# Antibody variants against a Levilactobacillus ASCH domain-containing protein

The target is an ASCH domain-containing protein from Levilactobacillus.

Target sequence: MTTTQMKLAADQFDLMAAGTKTIEIRLHDPKRQAIQVGDTIRFVNLANASQVLDKPVRGYRLFPTFAALYQAYSPVSVGSQPTDSVAQMVQATYTIYTPEQERRWGVMAIEV

Starting Fv, numbered sequentially along each chain: VH: QITLKESGPTLVKPTQTLTLTCTVSGFSLTTFDVHWIRQPPGKALEWLGVIFRKGSKDYNAAFMSRLTITKDNSKNQVVLTMNNMDPVDTATYYCARFSLAYDGFDYWGQGTLVTVSS VL: DIQMTQSPSSLSASVGDRVTITCKASQDISSELAWYQQKPGKAPKLLIYDAMTRYTGVPDRFSGSGYGTDFTFTISSLQPEDIATYFCQQNNLPPMTFGQGTKLEIK

Backbone model:
Amino acid sequence: MTTTQMKLAADQFDLMAAGTKTIEIRLHDPKRQAIQVGDTIRFVNLANASQVLDKPVRGYRLFPTFAALYQAYSPVSVGSQPTDSVAQMVQATYTIYTPEQERRWGVMAIEV
Amino acid sequence: QITLKESGPTLVKPTQTLTLTCTVSGFSLTTFDVHWIRQPPGKALEWLGVIFRKGSKDYNAAFMSRLTITKDNSKNQVVLTMNNMDPVDTATYYCARFSLAYDGFDYWGQGTLVTVSS
Amino acid sequence: DIQMTQSPSSLSASVGDRVTITCKASQDISSELAWYQQKPGKAPKLLIYDAMTRYTGVPDRFSGSGYGTDFTFTISSLQPEDIATYFCQQNNLPPMTFGQGTKLEIK
């Protein structure tokens, strides 16, 4: 059992602290491949580094694409607005990640 | 295409106020934080501060008494204001996007050299 | 503030050589370290993030390793286009801080 540190934008940190965001989405890159059920993730508020939130990894799911992931979870659970469509969430995600990285690593939904 | 571009004066006199504008394209200032970083000639990069997507700010303590960062989300502009410029503030000024996906600055502006001299 | 100390400050090597640059943090930063390449007159480019992961489009000859305070950046076979300054950056705790850089020259 280990602790992995990850940063969250302040709005996502607040949603996770409130319990409405229960799913964190990342590429399944080498850092995330090391995460196991029962590990702790220390989420740090990017806007206030003194604020941390420790969450147990309750499970995870792997998807070949962000679209498949967004179809599997409610928008609210991933920290999006209830009215956000899968297409809107995917479009926003591609401003962060590229389709090449999606193909290279796949996508990880971390259940906390 | 994601881009950032710094614009503003290239020459300022000591004691004057520097104002630089970072114009971004290809991403929203409501979903990404933008940082200001400078590089004095021949020296290490220095982090100046950030404006977060929700509008809060964090400044390097060494500069915070004379530094202000603001933004206009609808104009895609982030503005750096630095008061009381001194010749030691001569540097190339960059705006850059920090990516939580990479824990690093994935996109940088080309930079603008600001010379502070009499 | 977390200080980042790079070694060496400059390095001269031949094409095909293995090049190693080290970076030491003044406190534990876990894996929260990035490596950048900066060519003269240009903005930095991200090469390595999370201490060891190559950014998109970065050739396989570039690699990183380390955890905690001691980090290493390696070019496995130096190419002529790799002439640049390389520096590390920690993003564990604000203010974000940078190493002073290693200027890499051929020959």

All structures and binding outcomes here are predicted, and none has been measured.

## VH R97Y

The first candidate puts tyrosine at the base of CDR-H3, where VH Arg97 hydrogen-bonds to the backbone of target Thr95. The predicted verdict is detrimental, and the starting design remains the parent. No reliable pose emerges, so we can only guess that a rigid ring fits here less well than the flexible arginine.

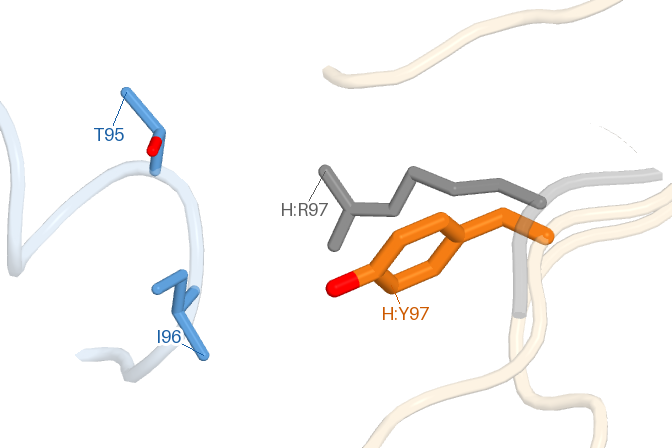
VH R97Y beside target Thr95 and Ile96, with the old side chain gray, the new one orange and target residues blue. Here and below, any dashes link polar atoms that lie close in one sampled model; the description keeps to bonds found in a majority of the models.

## VL Y49K+P94L

Framework VL Tyr49 grazes target Asp29, while VL Pro94 in CDR-L3 rests on target Ala49. In our computational screen, Y49K+P94L is predicted to weaken binding sharply, and it is dropped. The complex is too uncertain to interpret, and either substitution could be responsible.

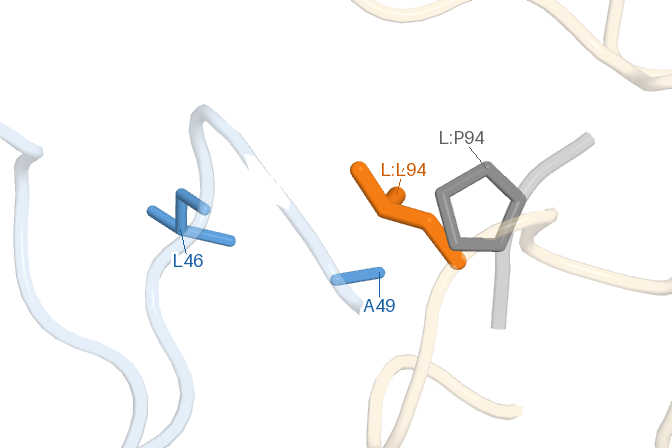
VL P94L near target Leu46 and Ala49.

## VH F32Y

This substitution adds a hydroxyl to VH Phe32, a CDR-H1 ring lying against target Thr95 and Ile96. It would seem that F32Y leaves predicted affinity much lower, so phenylalanine stays. The tyrosine cannot be placed with confidence, but its hydroxyl may be crowded, or buried without a partner.

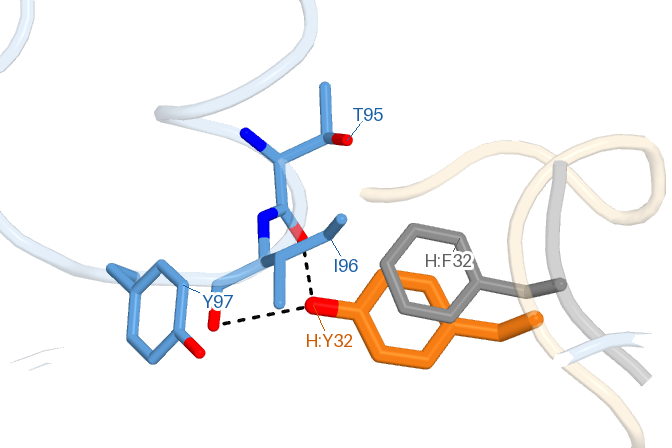
VH F32Y with target Thr95, Ile96 and Tyr97.

## VH L100F + VL N91D

VH Leu100 in CDR-H3, nestled among target Lys7, Leu8, Ala9 and Leu46, becomes phenylalanine. VL Asn91 in CDR-L3, which hydrogen-bonds to that lysine through both backbone and side chain, becomes aspartate. Against the parent, the pair likely loses heavily on modelled binding and is set aside. There is no dependable pose, though either extra bulk or extra charge could disturb the arrangement around target Lys7.

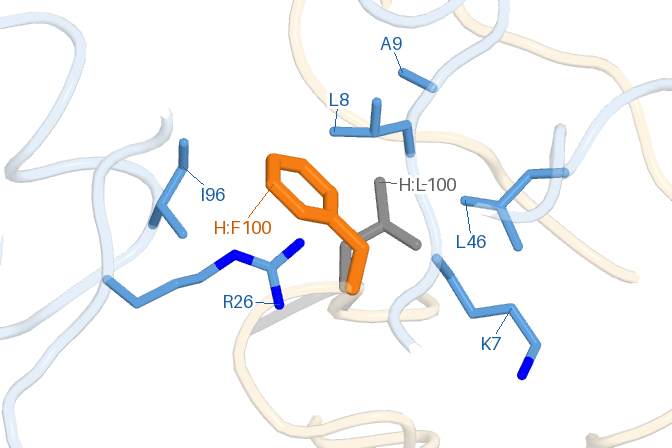
VH L100F among target Lys7, Leu8, Ala9 and Leu46.

## VH A101L

Leucine replaces VH Ala101, the small CDR-H3 residue that meets target Tyr97. The computed ranking places A101L far below the parent, which keeps its alanine. The new contacts are uncertain; plausibly there is room here for a methyl group and little more.

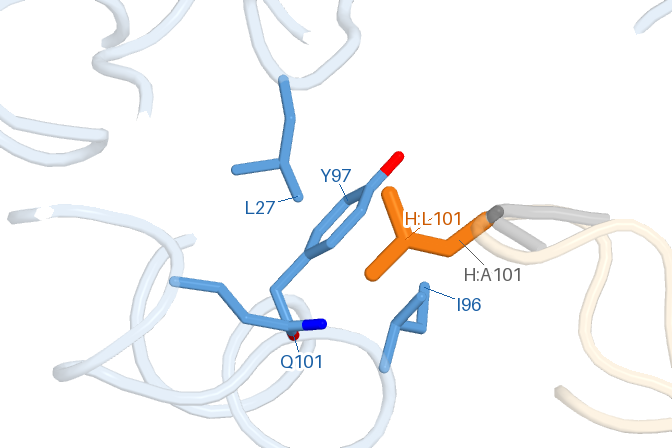
VH A101L laid onto the parent's pose, near target Leu27, Ile96, Tyr97 and Gln101.

## VL D50Q

VL Asp50 in CDR-L2 lies against target Lys31 and forms salt bridges with it and Arg32, although target Asp29 is also close. For glutamine here, the predicted verdict is strongly detrimental, and aspartate is retained. No convincing pose results, but a neutral amide cannot form those bridges, which probably outweigh any repulsion between the two acids.

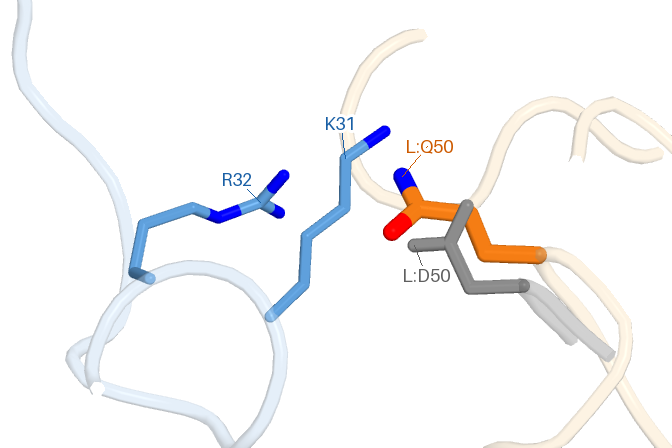
VL D50Q with target Lys31 and Arg32.

## VH L100R

This candidate puts arginine in place of VH Leu100, against target Lys7, Leu8, Ala9 and Leu46. Our screen predicts that L100R greatly weakens binding, so leucine stays. Without a trustworthy structure, I can only infer that a long cation is ill suited to a snug, largely nonpolar site beside a lysine.

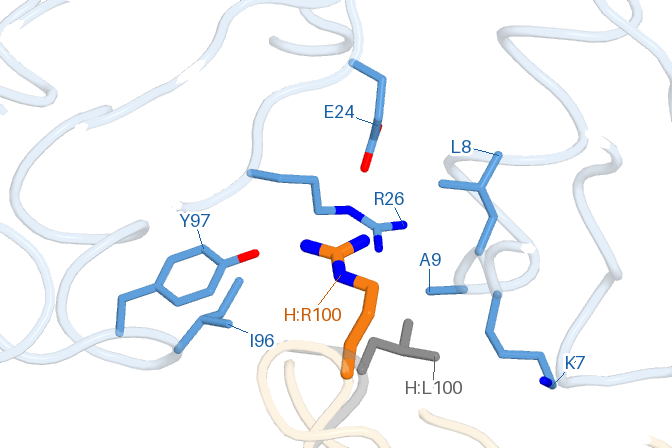
VH L100R with target residues including Lys7, Ala9, Glu24 and Arg26.

## VH F52V

Valine replaces VH Phe52, the CDR-H2 ring covering target Leu46 and Ala47. F52V would seem to leave computed affinity far lower, and it is not kept. The pose is unresolved, but a short, branched side chain presumably cannot span the same hydrophobic patch.

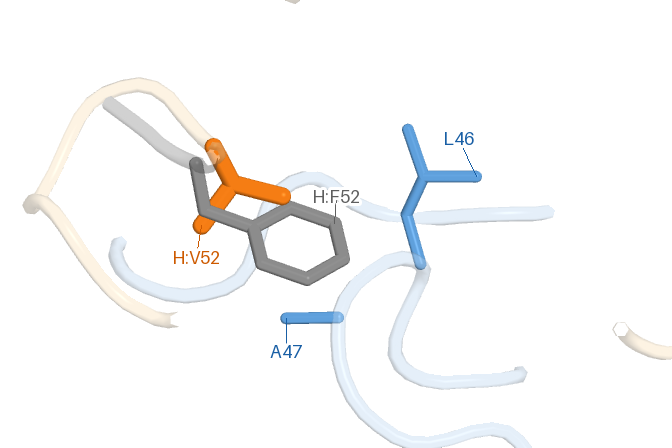
VH F52V beside target Leu46 and Ala47.

## VH D33N + VL P94E

VH Asp33 in CDR-H1, which just brushes target Leu46, becomes asparagine, while VL Pro94, against target Ala49, becomes glutamate. The pair is expected to lose badly to the parent on binding, and neither goes forward. No reliable contacts are available to explain this or to separate the two effects.

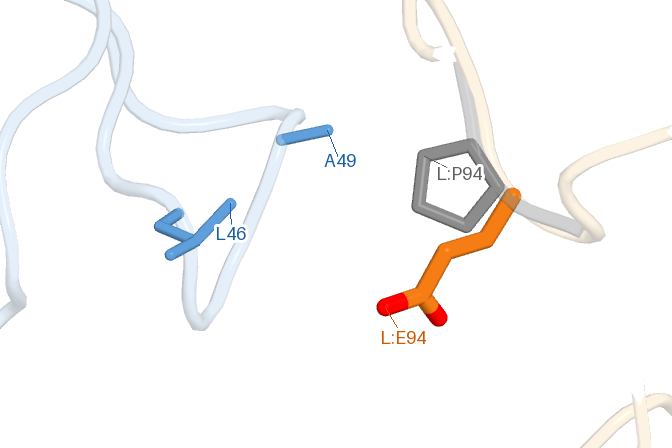
VL P94E laid onto the parent's pose, near target Leu46 and Ala49.

## VH F52M + VL L93M

Methionine replaces both VH Phe52, over target Leu46 and Ala47, and VL Leu93 in CDR-L3, which scarcely reaches target Ala49. The prediction places this candidate far below the parent, and it is discarded. Its geometry is uncertain. Losing the flat ring would fit the F52V result, although the VL substitution may contribute.

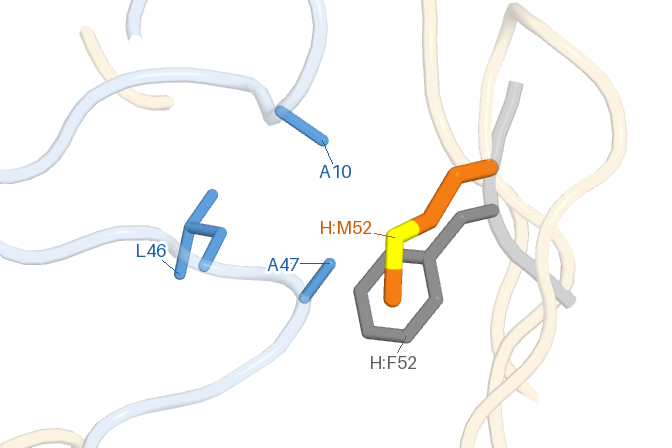
VH F52M with target Ala10, Leu46 and Ala47.

## VH G26H

Histidine replaces VH Gly26 in CDR-H1, which makes only glancing contact with target Thr95. The predicted verdict is inconsequential, and the parent is unchanged. The histidine finds no lasting partner on the target, suggesting that this peripheral position accepts a side chain without profiting from it.

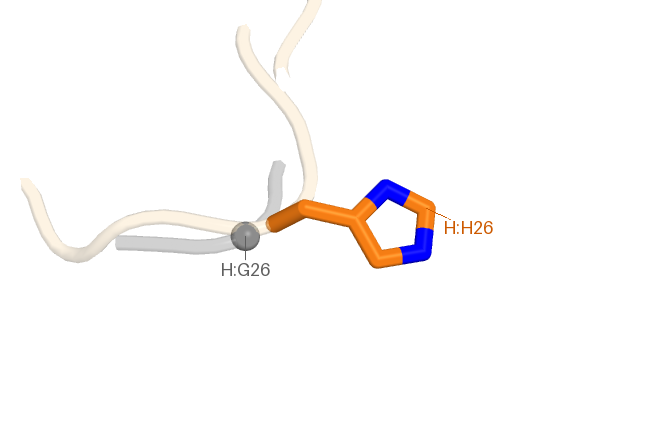
VH G26H, with no target residue close enough to draw.

## VH F52L + VL D50G

Leucine takes the place of VH Phe52 on target Leu46 and Ala47, and glycine replaces VL Asp50, the partner of target Lys31 and Arg32. In the screen, the pair is predicted to weaken binding severely and is dropped. No clear pose emerges. Both positions are sensitive when changed alone, so the missing ring, the missing charge or both could account for it.

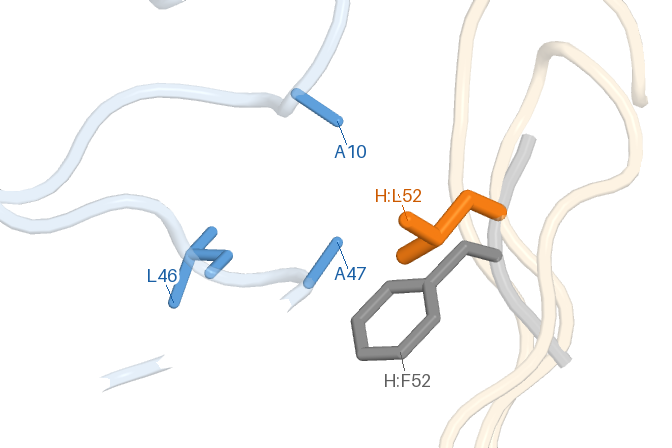
VH F52L near target Ala10, Leu46 and Ala47.

## VL P94W

VL Pro94, resting on target Ala49, now changes alone, to tryptophan. It would seem that P94W leaves predicted affinity much lower, so proline remains. The indole cannot be positioned reliably. Since the leucine and glutamate candidates also fare poorly, I suspect that proline's compact ring and backbone restraint help shape CDR-L3.

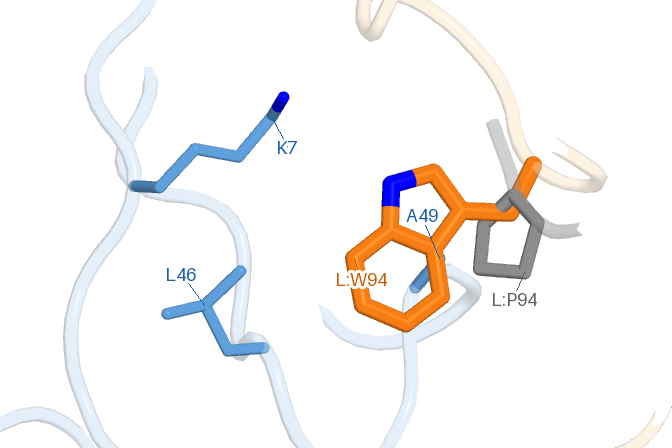
VL P94W with target Lys7, Leu46 and Ala49.

## VH R97G + VL N92Y

Glycine replaces VH Arg97, which bonds to the backbone of target Thr95, and tyrosine replaces VL Asn92, a CDR-L3 residue skimming target Gln5. Against the parent, the pair likely loses on modelled binding and is not retained. The pose is doubtful; glycine may loosen the base of CDR-H3, but the tyrosine could also be at fault.

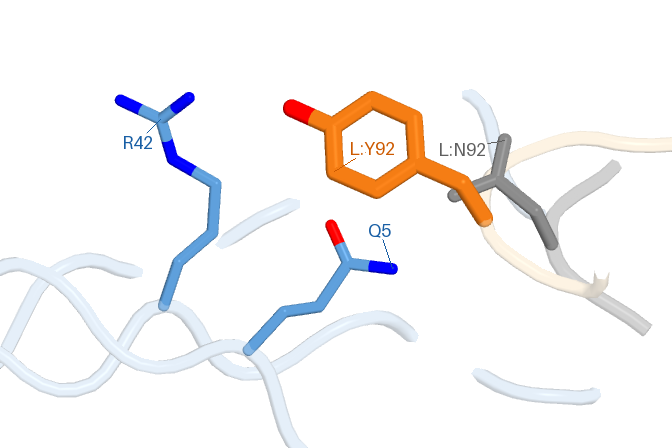
VL N92Y near target Gln5 and Arg42.

## VH R53K + VL M96Y

VH Arg53 in CDR-H2, lying against target Ala9, becomes lysine. VL Met96 in CDR-L3, with no consistent target contact, becomes tyrosine. The computed ranking places the pair above the parent, and both substitutions are carried forward.

VH Lys53 forms a salt bridge with target Asp11, while VL Tyr96 lightly touches target Lys7 and Leu46. Elsewhere, VH Arg97 loses its hydrogen bond to target Thr95, and VL Thr56 its packing against target Gln101, so neither contact appears essential. The new charge pair is an attractive explanation, but the tyrosine may also help fill the interface, and neither substitution is tested alone.

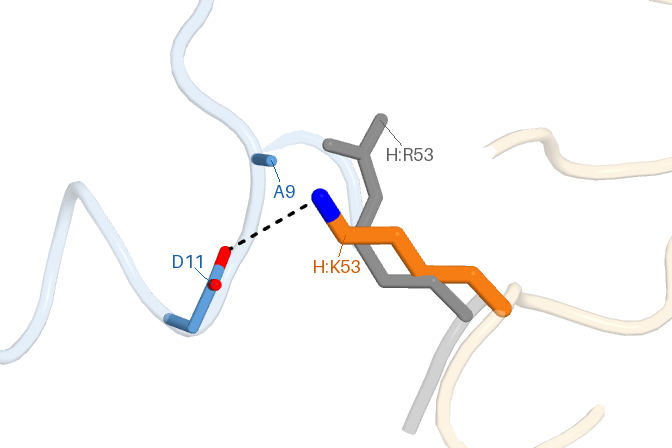
VH R53K with target Ala9 and Asp11.

## VH K54E

This substitution reverses the charge of VH Lys54, a CDR-H2 residue leaning on target Asp11. Our screen predicts that K54E strengthens binding, and this candidate becomes the parent. VH Glu54 only grazes target Ala10 and Ala47, so direct contacts do not explain the gain. Perhaps replacing a neighbouring cation with an acid steadies VH Lys53 in its salt bridge.

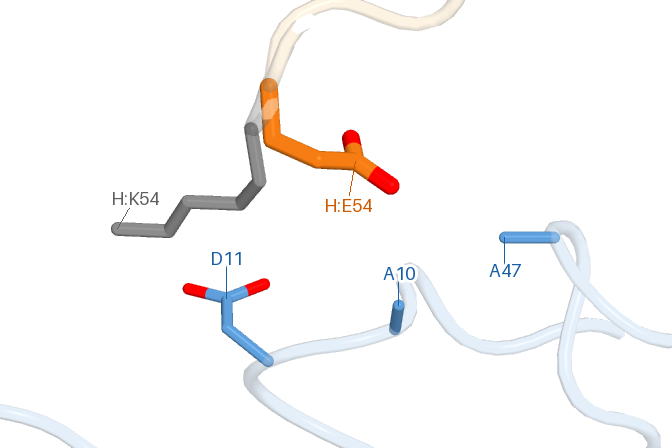
VH K54E near target Ala10, Asp11 and Ala47.

## VL T53V

VL Thr53 in CDR-L2 sits against target Pro30, and valine swaps its hydroxyl for a methyl. T53V would seem to leave computed affinity lower, so threonine is kept. Valine still meets the proline, but VL Asp50 loses both its salt bridge to target Arg32 and its proximity to target Asp29. The hydroxyl may therefore help position the loop for charge pairing.

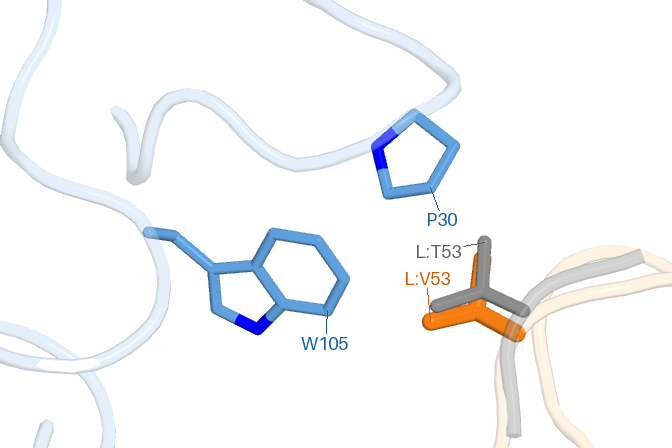
VL T53V with target Pro30 and Trp105.

## VH F98L + VL P94A

Leucine replaces VH Phe98 in CDR-H3, which in this parent presses against target Lys7. Alanine replaces VL Pro94, now only lightly touching target Ala49. The pair is predicted to lose to the parent on binding by a wide margin and is dropped.

Neither new residue holds a target contact, and target Lys7 loses its salt bridge with VH Asp103 and a hydrogen bond with VL Asn91. The phenyl ring may brace the lysine among its polar partners, though losing the proline could also shift CDR-L3.

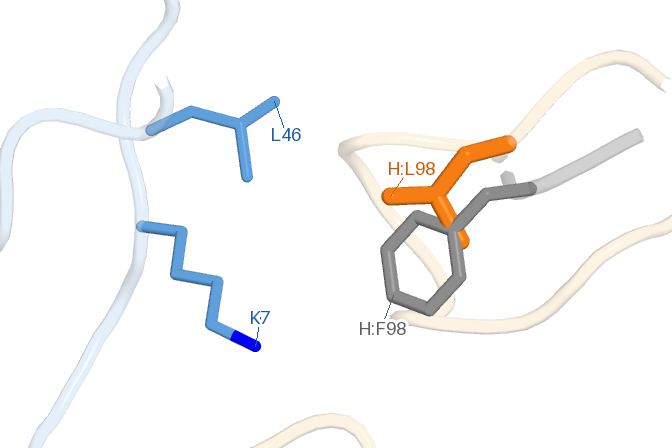
VH F98L with target Lys7 and Leu46.

## What this target wants from a binder

The highest-ranked design carries VH R53K+K54E and VL M96Y. It is predicted to bind far better than the start, with moderate confidence in the modelled interface.

Final Fv: VH: QITLKESGPTLVKPTQTLTLTCTVSGFSLTTFDVHWIRQPPGKALEWLGVIFKEGSKDYNAAFMSRLTITKDNSKNQVVLTMNNMDPVDTATYYCARFSLAYDGFDYWGQGTLVTVSS VL: DIQMTQSPSSLSASVGDRVTITCKASQDISSELAWYQQKPGKAPKLLIYDAMTRYTGVPDRFSGSGYGTDFTFTISSLQPEDIATYFCQQNNLPPYTFGQGTKLEIK

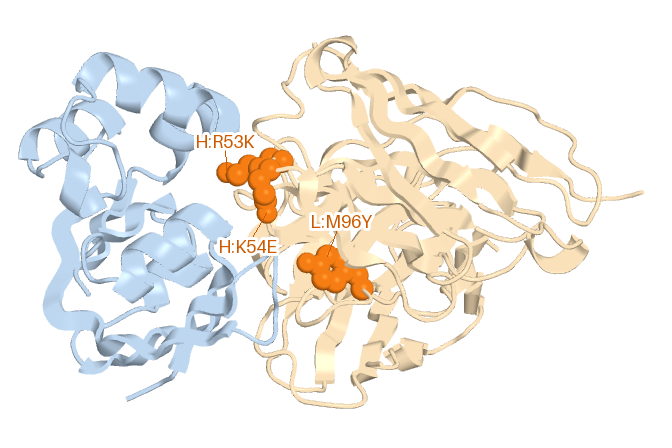
The whole final complex, with the target pale blue, the binder pale orange and side chains that differ from the start as orange spheres.

The predictions favor a binder that surrounds target Lys7, with acids at VH 103 and VL 32, hydrogen bonds from VL Asn91, and nonpolar packing from VH Phe98 and Leu100. They also favor an acid at VL 50 facing target Lys31 and Arg32, with threonine nearby at VL 53. Near target Asp11, the preferred combination is VH Lys53 beside Glu54, seen only in the presence of VL Tyr96.

The nonpolar contacts appear to need closely matched shapes: VH Phe52 over target Leu46 and Ala47, VH Phe32 against target Thr95, and little VH Ala101 against target Tyr97. VH Tyr102 adds a hydrogen bond to target Gln101, although no candidate tests it.

The single substitutions argue against shrinking VH Phe52, enlarging VH Ala101, placing tyrosine at VH 32 or 97, putting a positive charge at VH 100, or neutralizing VL Asp50. Every candidate lacking VL Pro94 also ranks far lower, so the predictions favor keeping that proline, though only tryptophan is tested there alone.